Interviewer: The target is a hemerythrin-like domain-containing protein from Rhizobium: MDMIATQPPLAELEEKYRELASWCDVMQALADFLPCHIDAQVSDNIRANLVALVDRIHGLEEAFLFPAIAGCYGCETAAEIAIERRRKDRQHDRDATQNLVNIFHDLQSNSSELRSETIAYTLRSLAQRMRRHIAAESELLNLLRRKAA

The starting design is a 71-residue minibinder: SKKRLKEVIKRIKEAIKNGIDFLQALDFVMEIAEILREEGKEPELFNGMVRILLGAPGKDYDDIDFDKYLN

Folding the sequences together gives this model.
């Protein structure tokens, strides 16, 4: 109950947002250098780290960020709508992560159904969407920090 | 230029020796990507660096032939 007052979880969330932004940059670089050969070890390592990152972000948001949002609203219904919108955004990020995993699996084989141009577009679109979600949540964290000051 | 690549590779080797973490690895991938964009270098070098930085856990990097990519 008192973990919000210490703010280690919000500091961790900020660090995880920076890590996800770095991933967005790497996805764009991968798109720039297609066709590229991504072997199974690289694909597995990226999948494990990216999935874990998105899951950890969502967990920190549910446990610490969303309750702080609820405390900022004067109307419980407005707070619920804002939180549900963010849950949907996070679900889209989870779906995008699975799409990326499928893309890397296709890049391991010569039997890929996707062309390099389609893969590049998908990587850039995933990166852009995730970056927009990070920016929205970073703005919210900044507002919460100002309120606490 | 070859000089920029050699300098970054030297820093990568030192970071790996000192226990590179995943975020550092992502930053180095981006440094390599930027140099390659400016010089027009090909996906093979980028793929090699991605494999070293993101995919080869516990690999002995002394066995990696960086000269293959610089010459």
């Amino acid at each position: 109950m008192d973990m919000i007052a210490t703010q280690p979880p919000l500091a961790e969330l900020e660090e995880k947002y920076r890590e996800l932004a770095s991933w967005c940059d790497v996805m764009q670089a991968l798109a720039d250098f297609l066709p590229c050969h991504i072997d199974a070890q690289v694909s597995d390592n990226i999948r494990a780290n990216l999935v874990a990152l998105v899951d950890r972000i969502h967990g920190l948001e549910e446990a610490f960020l969303f309750p702080a949002i609820a405390g900022c609203y004067g109307c419980e219904t407005a707070a619920e709508i804002a939180i549900e919108r963010r849950r949907k955004d996070r679900q889209h990020d989870r779906d995008a992560t699975q799409n990326l995993v499928n893309i890397f699996h296709d890049l391991q084989s010569n039997s890929s159904e996707l062309r390099s141009e389609t893969i590049a577009y998908t990587l850039r679109s995933l990166a852009q969407r995730m970056r927009r979600h990070i920016a929205a949540e970073s703005e919210l964290l900044n507002l919460l920090r100002r309120k606490a000051a | 230029s070859k000089k920029r690549l050699k300098e970054v590779i030297k820093r990568i080797k030192e970071a790996i020796k000192n226990g590179i973490d995943f975020l550092q690895a992502l930053d180095f991938v981006m440094e390599i990507a930027e140099i390659l964009r400016e010089e027009g270098k090909e996906p093979e070098l980028f793929n090699g660096m991605v494999r070293i930085l993101l995919g080869a856990p516990g690999k002995d990097y002394d066995d990696i032939d960086f000269d293959k990519y610089l010459n």

Where do they meet?

Designer: The binder's second and third helices cover a largely helical patch, where the target's Trp23, Val26, Ala29, Leu30, Phe33 and Val42 offer a hydrophobic surface, flanked by its Glu19, Asp25, Asp32 and Asp39. Every structure and binding outcome here is computed, and nothing is measured. Each mutant is compared with the parent, the best design so far.

Interviewer: What happens with tyrosine in place of the binder's Phe46 and phenylalanine in place of Leu54?

Designer: The predicted effect is strongly negative, with no reliable complex. In the parent, Phe46 rests on the target's Ala29, Leu30 and Phe33, where a hydroxyl may be hard to bury, but either substitution could be responsible.

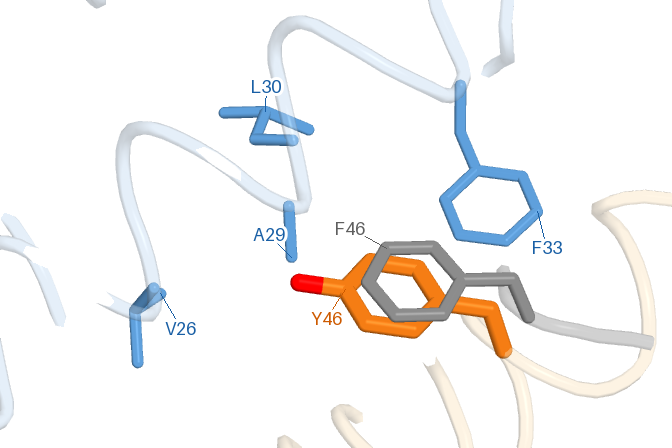
Tyrosine in place of Phe46, with the old side chain gray, the new one orange, and the target's Val26, Ala29, Leu30 and Phe33 blue. In every panel, a dashed line is a polar contact in that particular model; the description keeps to bonds found in a majority of the models.

Interviewer: And asparagine in place of Asp27, with arginine in place of Gly55?

Designer: By the model, this mutant is far less likely to bind, and its placement is uncertain. Binder Asp27 only grazes the target's Ser22, and Gly55 its Gln41, Val42 and Asn45. Arginine may lack room, though these faint contacts explain little.

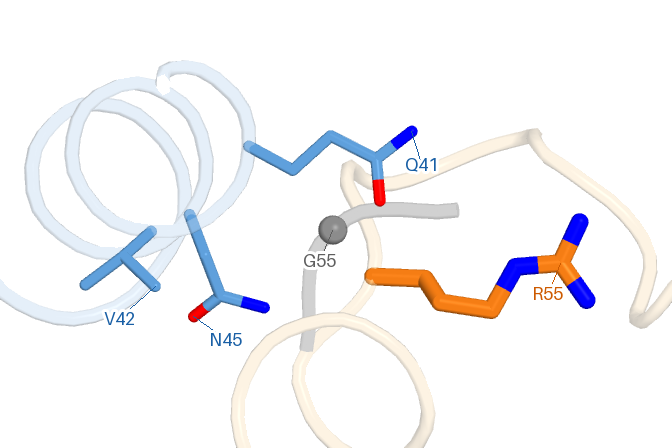
Arginine in place of Gly55, near the target's Gln41, Val42 and Asn45.

Interviewer: What about phenylalanine in place of Arg37 and proline in place of Lys41?

Designer: The predicted effect is very negative, leaving no dependable pose. Phenylalanine cannot keep binder Arg37's salt bridge to the target's Asp32, and proline may constrain the binder's loop beside target Phe33.

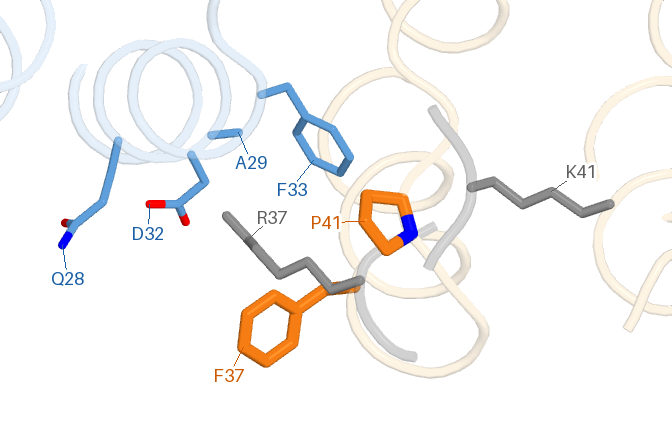
Phenylalanine in place of Arg37 and proline in place of Lys41, near the target's Asp32 and Phe33.

Interviewer: Proline in place of Leu26, alone?

Designer: Binding becomes much less likely, by the model, which cannot settle on a complex. Binder Leu26 lies against the target's Ser22, Trp23 and Val26. Proline lacks a backbone amide hydrogen and probably distorts the second helix.

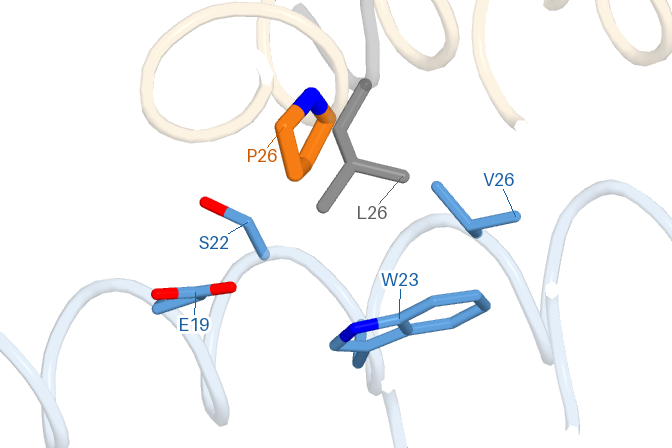
Proline in place of Leu26, laid onto the parent's pose by the target's Ser22, Trp23 and Val26.

Interviewer: How does tyrosine in place of Leu54 fare?

Designer: It has a large negative predicted effect, and no trustworthy pose emerges. Binder Leu54, in the third helix, makes a backbone hydrogen bond with the target's Asn45. Tyrosine could in principle keep that, so bulk is the likelier problem, which also fits the earlier phenylalanine.

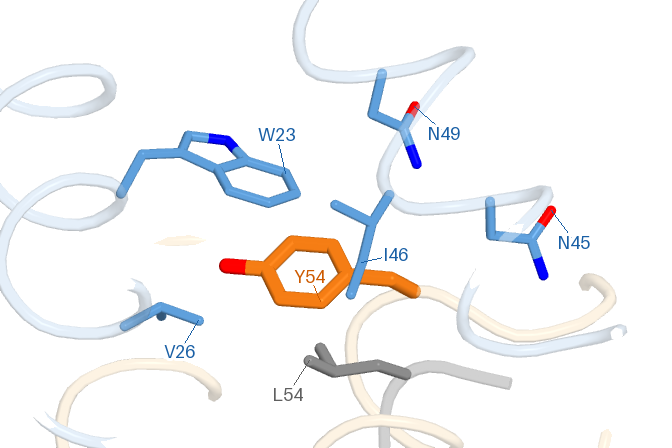
Tyrosine in place of Leu54, near the target's Trp23, Asn45 and Ile46.

Interviewer: Methionine in place of Leu26, together with leucine in place of Arg37?

Designer: This mutant is less likely to bind, by the model. Methionine keeps the target's Ser22, Trp23 and Val26 as neighbours. Binder Leu37 touches the target's Asp32 and Phe33 but gives up the salt bridge, a plausible cost. Binder Val29 also loses target Val26.

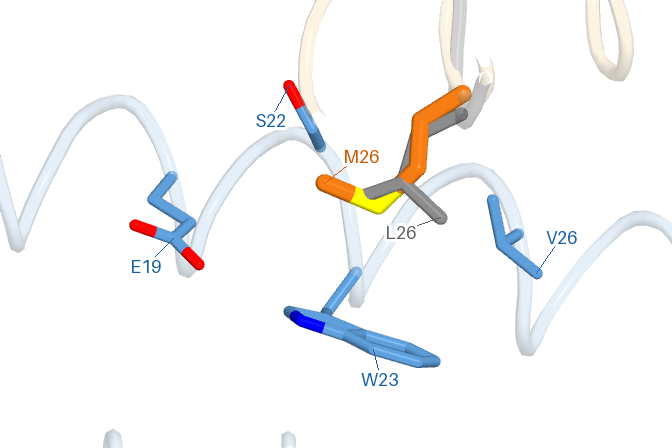
Methionine in place of Leu26, beside the target's Ser22, Trp23 and Val26.

Interviewer: Suppose we have tyrosine in place of Phe22, methionine in place of Leu23 and arginine in place of Leu26.

Designer: The predicted effect is negative. Tyrosine retains the target's Trp23 and Asn49, but methionine hardly reaches its Glu19. Arginine loses target Ser22 and brings charge against the hydrophobic Trp23 and Val26, while binder Val29 slips off that valine. Any of these may contribute.

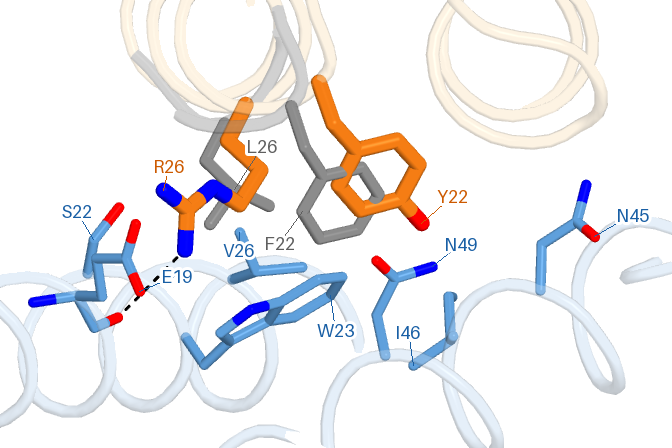
Arginine in place of Leu26 and tyrosine in place of Phe22, near the target's Trp23, Val26 and Asn49.

Interviewer: And isoleucine in place of Leu23, tyrosine in place of Phe46 and lysine in place of Arg51?

Designer: The model rates binding far less likely and offers no credible arrangement. Binder Leu23 touches the target's Glu19, and Arg51 pairs with its Asp39. Isoleucine and lysine preserve the general chemistry, so the tyrosine is again suspect, though not isolated.

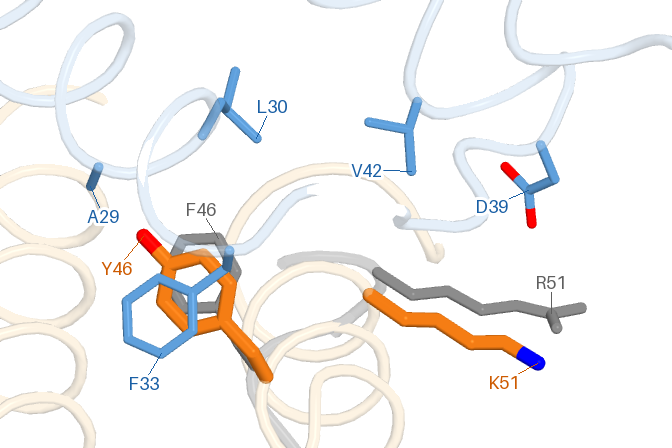
Tyrosine in place of Phe46 and lysine in place of Arg51, laid onto the parent's pose near the target's Leu30, Phe33 and Asp39.

Interviewer: What does methionine in place of Phe46 do by itself?

Designer: Its predicted effect is sharply negative, with no well-defined complex. Methionine is hydrophobic too, so the target's Ala29, Leu30 and Phe33 seem to need the shape of a flat, nonpolar ring.

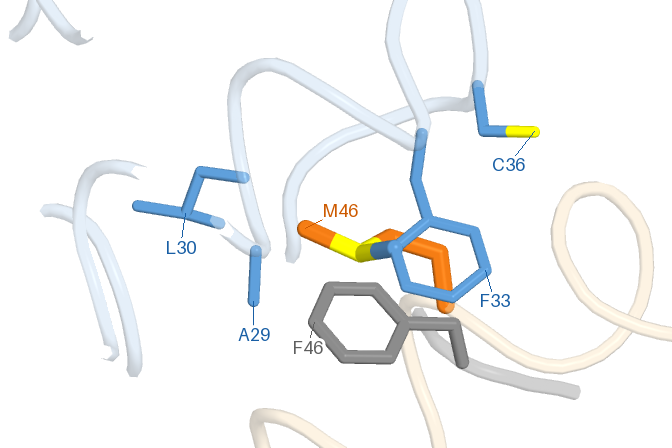
Methionine in place of Phe46, by the target's Ala29, Leu30 and Phe33.

Interviewer: Phenylalanine in place of Leu36, plus tyrosine in place of Phe46?

Designer: These make binding much less likely, by the model, and the pose is unreliable. Both original residues lean on the target's Phe33. Enlarging them may crowd it, or the hydroxyl alone may be enough.

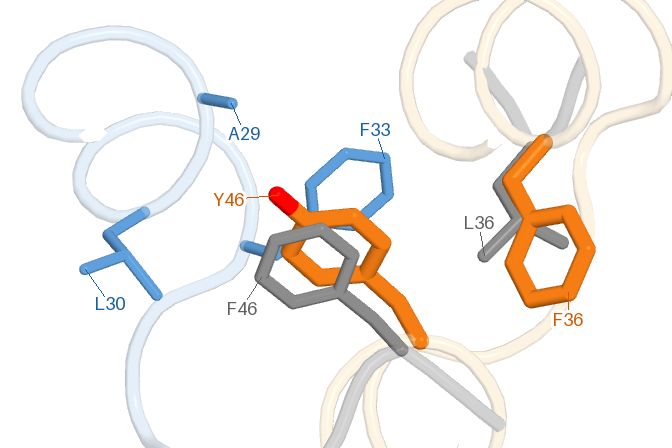
Tyrosine in place of Phe46 and phenylalanine in place of Leu36, near the target's Ala29, Leu30 and Phe33.

Interviewer: What about tryptophan in place of Phe22, glutamate in place of Leu36 and aspartate in place of Val50?

Designer: The predicted effect is heavily negative, with no convincing placement. Acids replace hydrophobic residues near the target's Phe33 and Val42, on an already acidic face. Tryptophan might also fit poorly against its Trp23 and Asn49.

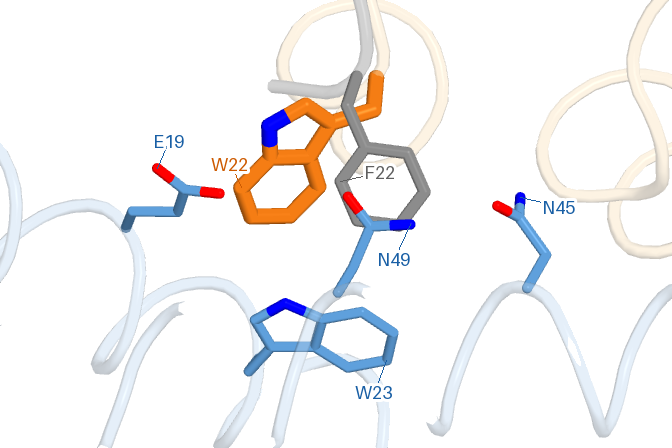
Tryptophan in place of Phe22, laid onto the parent's pose by the target's Trp23 and Asn49.

Interviewer: And lysine in place of Met30, with alanine in place of Arg51?

Designer: By the model, this mutant is far more likely to bind, and it becomes the parent. Lysine gives up methionine's contacts with the target's Val26 and Ala29 but forms a salt bridge with its Asp25. Alanine loses arginine's bridge to target Asp39 and its contact with Val42, yet still touches Asp39 and gains a backbone hydrogen bond with Gln41. Binder Val50, Leu54 and Lys59 gain contacts with target Val42, Asn45 and Gln41, respectively. The third helix may sit closer, though the two substitutions cannot be credited separately.

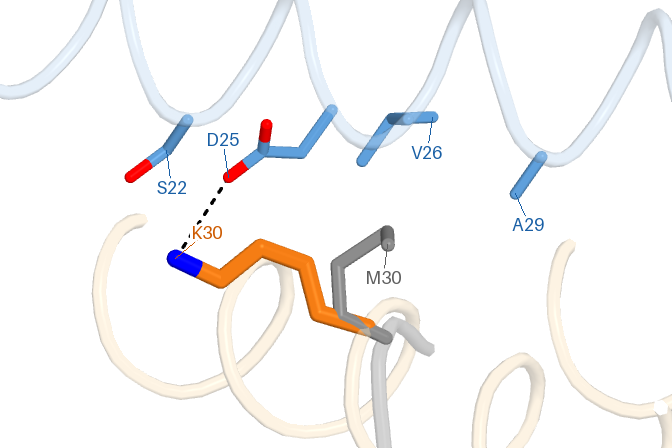
Lysine in place of Met30, near the target's Asp25, Val26 and Ala29.

Interviewer: On that parent, what about methionine in place of Asn47?

Designer: The predicted effect is positive, so it is carried forward. The binder's asparagine touches only the target's Cys36, whereas methionine also reaches its Leu30 and Ile38. A longer, nonpolar chain appears to suit that hydrophobic recess.

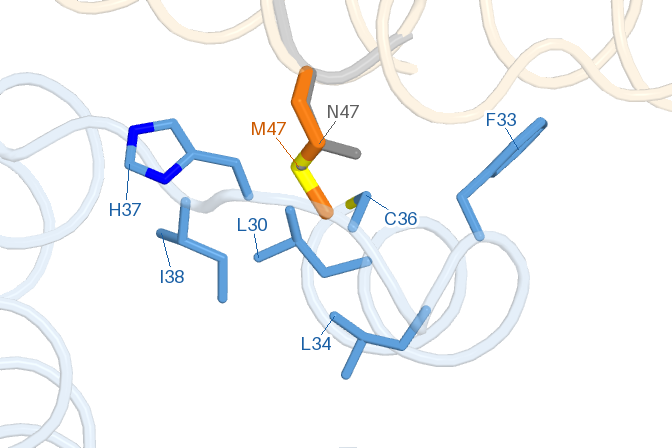
Methionine in place of Asn47, among the target's Leu30, Cys36 and Ile38.

Interviewer: Phenylalanine in place of both Leu26 and Val29?

Designer: Binding is far less likely, by the model, with no firm pose. Binder Leu26 now touches the target's Ser22 and Trp23, and Val29 its Val26. Two rings probably take up too much room between the helices.

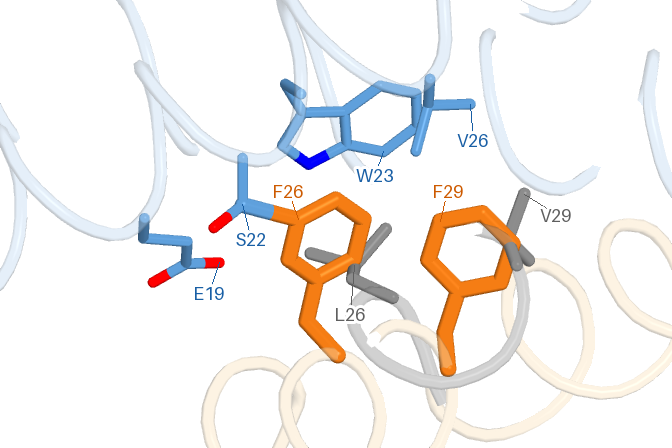
Phenylalanine in place of Leu26 and Val29, near the target's Ser22, Trp23 and Val26.

Interviewer: And phenylalanine in place of Leu23, alanine in place of Leu26 and asparagine in place of Pro43?

Designer: Together they have a positive predicted effect and make the new parent. Phenylalanine adds the target's Arg18 to the Glu19 contact, while alanine keeps only its Ser22. Proline touches target Phe33 and Cys36; asparagine stays against Phe33 and hydrogen-bonds to the backbone of Phe33 and Pro35, something proline cannot do. Binder Phe22 trades target Asn49 for Glu19 and Ser22, and binder Ala33 meets target Phe33. The credit belongs to the set.

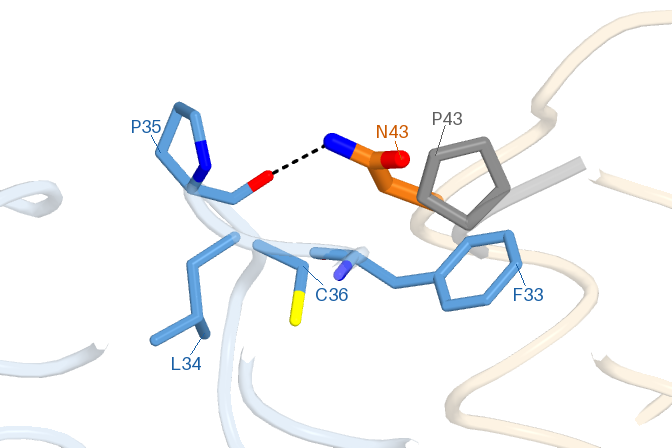
Asparagine in place of Pro43, beside the target's Phe33, Leu34, Pro35 and Cys36.

Interviewer: What follows from methionine in place of Asn43 and tyrosine in place of Val50?

Designer: A strongly negative predicted effect, and no reliable complex. Methionine cannot supply asparagine's side-chain hydrogen bonds to the target's loop, and tyrosine may be too large where valine meets the target's Leu30 and Val42.

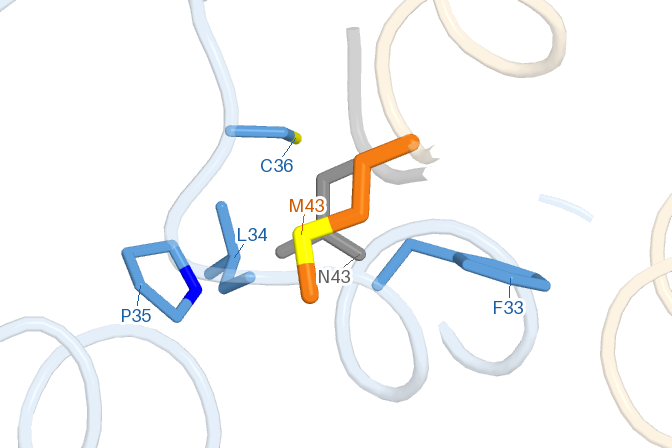
Methionine in place of Asn43, by the target's Phe33 and Pro35.

Interviewer: Histidine in place of Phe22, glutamine in place of Glu44 and aspartate in place of Gly55?

Designer: This mutant is much less likely to bind, by the model. Histidine keeps the target's Glu19 but loses its Ser22 and Trp23. Glutamine only brushes target Cys36 and His37, dropping glutamate's hydrogen bond to the His37 backbone, while aspartate presses on target Gln41. Binder Lys41 and Asn43 also lose their bonds to the target's backbone, suggesting a widespread loosening.

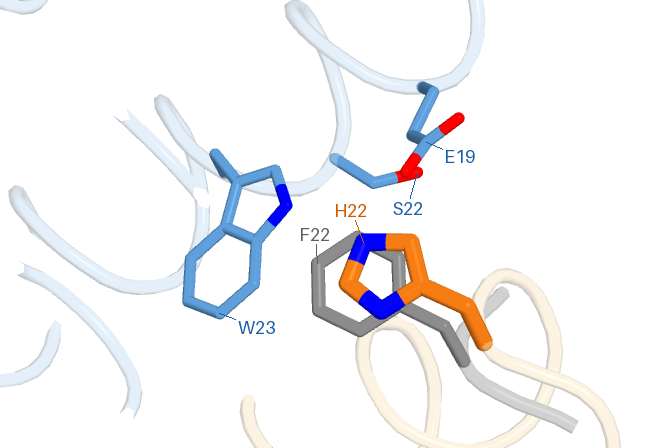
Histidine in place of Phe22, near the target's Glu19, Ser22 and Trp23.

Interviewer: What about leucine in place of both Ala26 and Val29, with histidine in place of Arg37?

Designer: The predicted effect is large and negative. The leucines touch the target's Val26, and binder Leu26 also reaches its Ser22 and Trp23. Histidine reduces the salt bridge with target Asp32 to a hydrogen bond and loses Phe33. Despite gains elsewhere, binder Phe22, Glu44 and Val50 lose their contacts with target Ser22, the His37 backbone and Leu30, respectively. Extra bulk may shift the binder, or the lost charge may matter more.

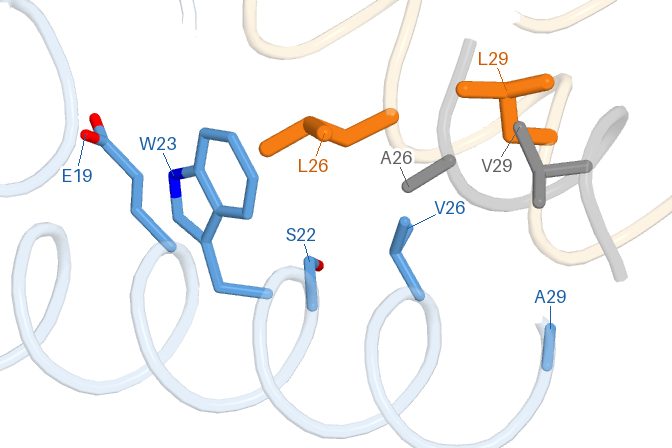
Leucine in place of Ala26 and Val29, against the target's Ser22, Trp23 and Val26.

Interviewer: And glutamate in place of Lys30, lysine in place of Ala51 and arginine in place of Tyr69?

Designer: The model makes binding far less likely and finds no dependable pose. Glutamate would face the target's Asp25 with a like charge. Lysine restores bulk near its Asp39 and Gln41, and arginine removes the fourth helix's ring from Asp39. Repulsion is plausible but not isolated.

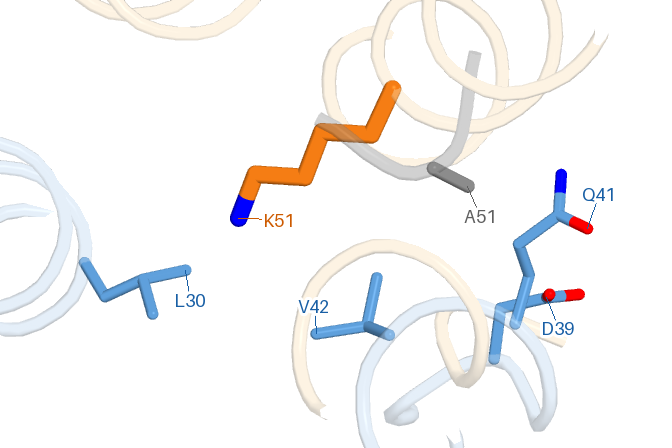
Lysine in place of Ala51, laid onto the parent's pose near the target's Asp39, Gln41 and Val42.

Interviewer: Which design is best overall?

Designer: The parent carrying Phe23, Ala26, Lys30, Asn43, Met47 and Ala51. By the model, it is far more likely to bind than the start, and its interface is confidently predicted: SKKRLKEVIKRIKEAIKNGIDFFQAADFVKEIAEILREEGKENELFMGMVAILLGAPGKDYDDIDFDKYLN

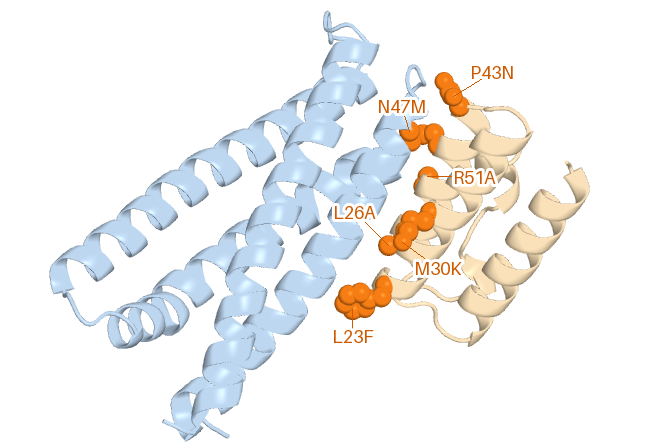
The whole final complex, with the target pale blue, the binder pale orange and side chains that differ from the start as orange spheres.

Interviewer: What does this target want from a binder?

Designer: The predictions favor a closely fitted hydrophobic centre: binder Phe46 on the target's Ala29, Leu30 and Phe33, Met47 reaching its Leu30 and Ile38, and Leu54 by its Trp23 and Val42. Single substitutions support those choices.

With less certainty, since these positions change only in combination, they favor rings at binder positions 22 and 23, small residues at 26 and 51, and valine at 29 and 50. Around the edge, they favor binder Lys30 and Arg37 opposite the target's Asp25 and Asp32, and binder Asn43 and Glu44 hydrogen-bonding to the target's loop backbone.

They disfavor proline within the second helix, rings at binder positions 26, 29, 50 and 54, methionine or tyrosine at 46, and new acids facing the target's hydrophobic patch or its aspartates.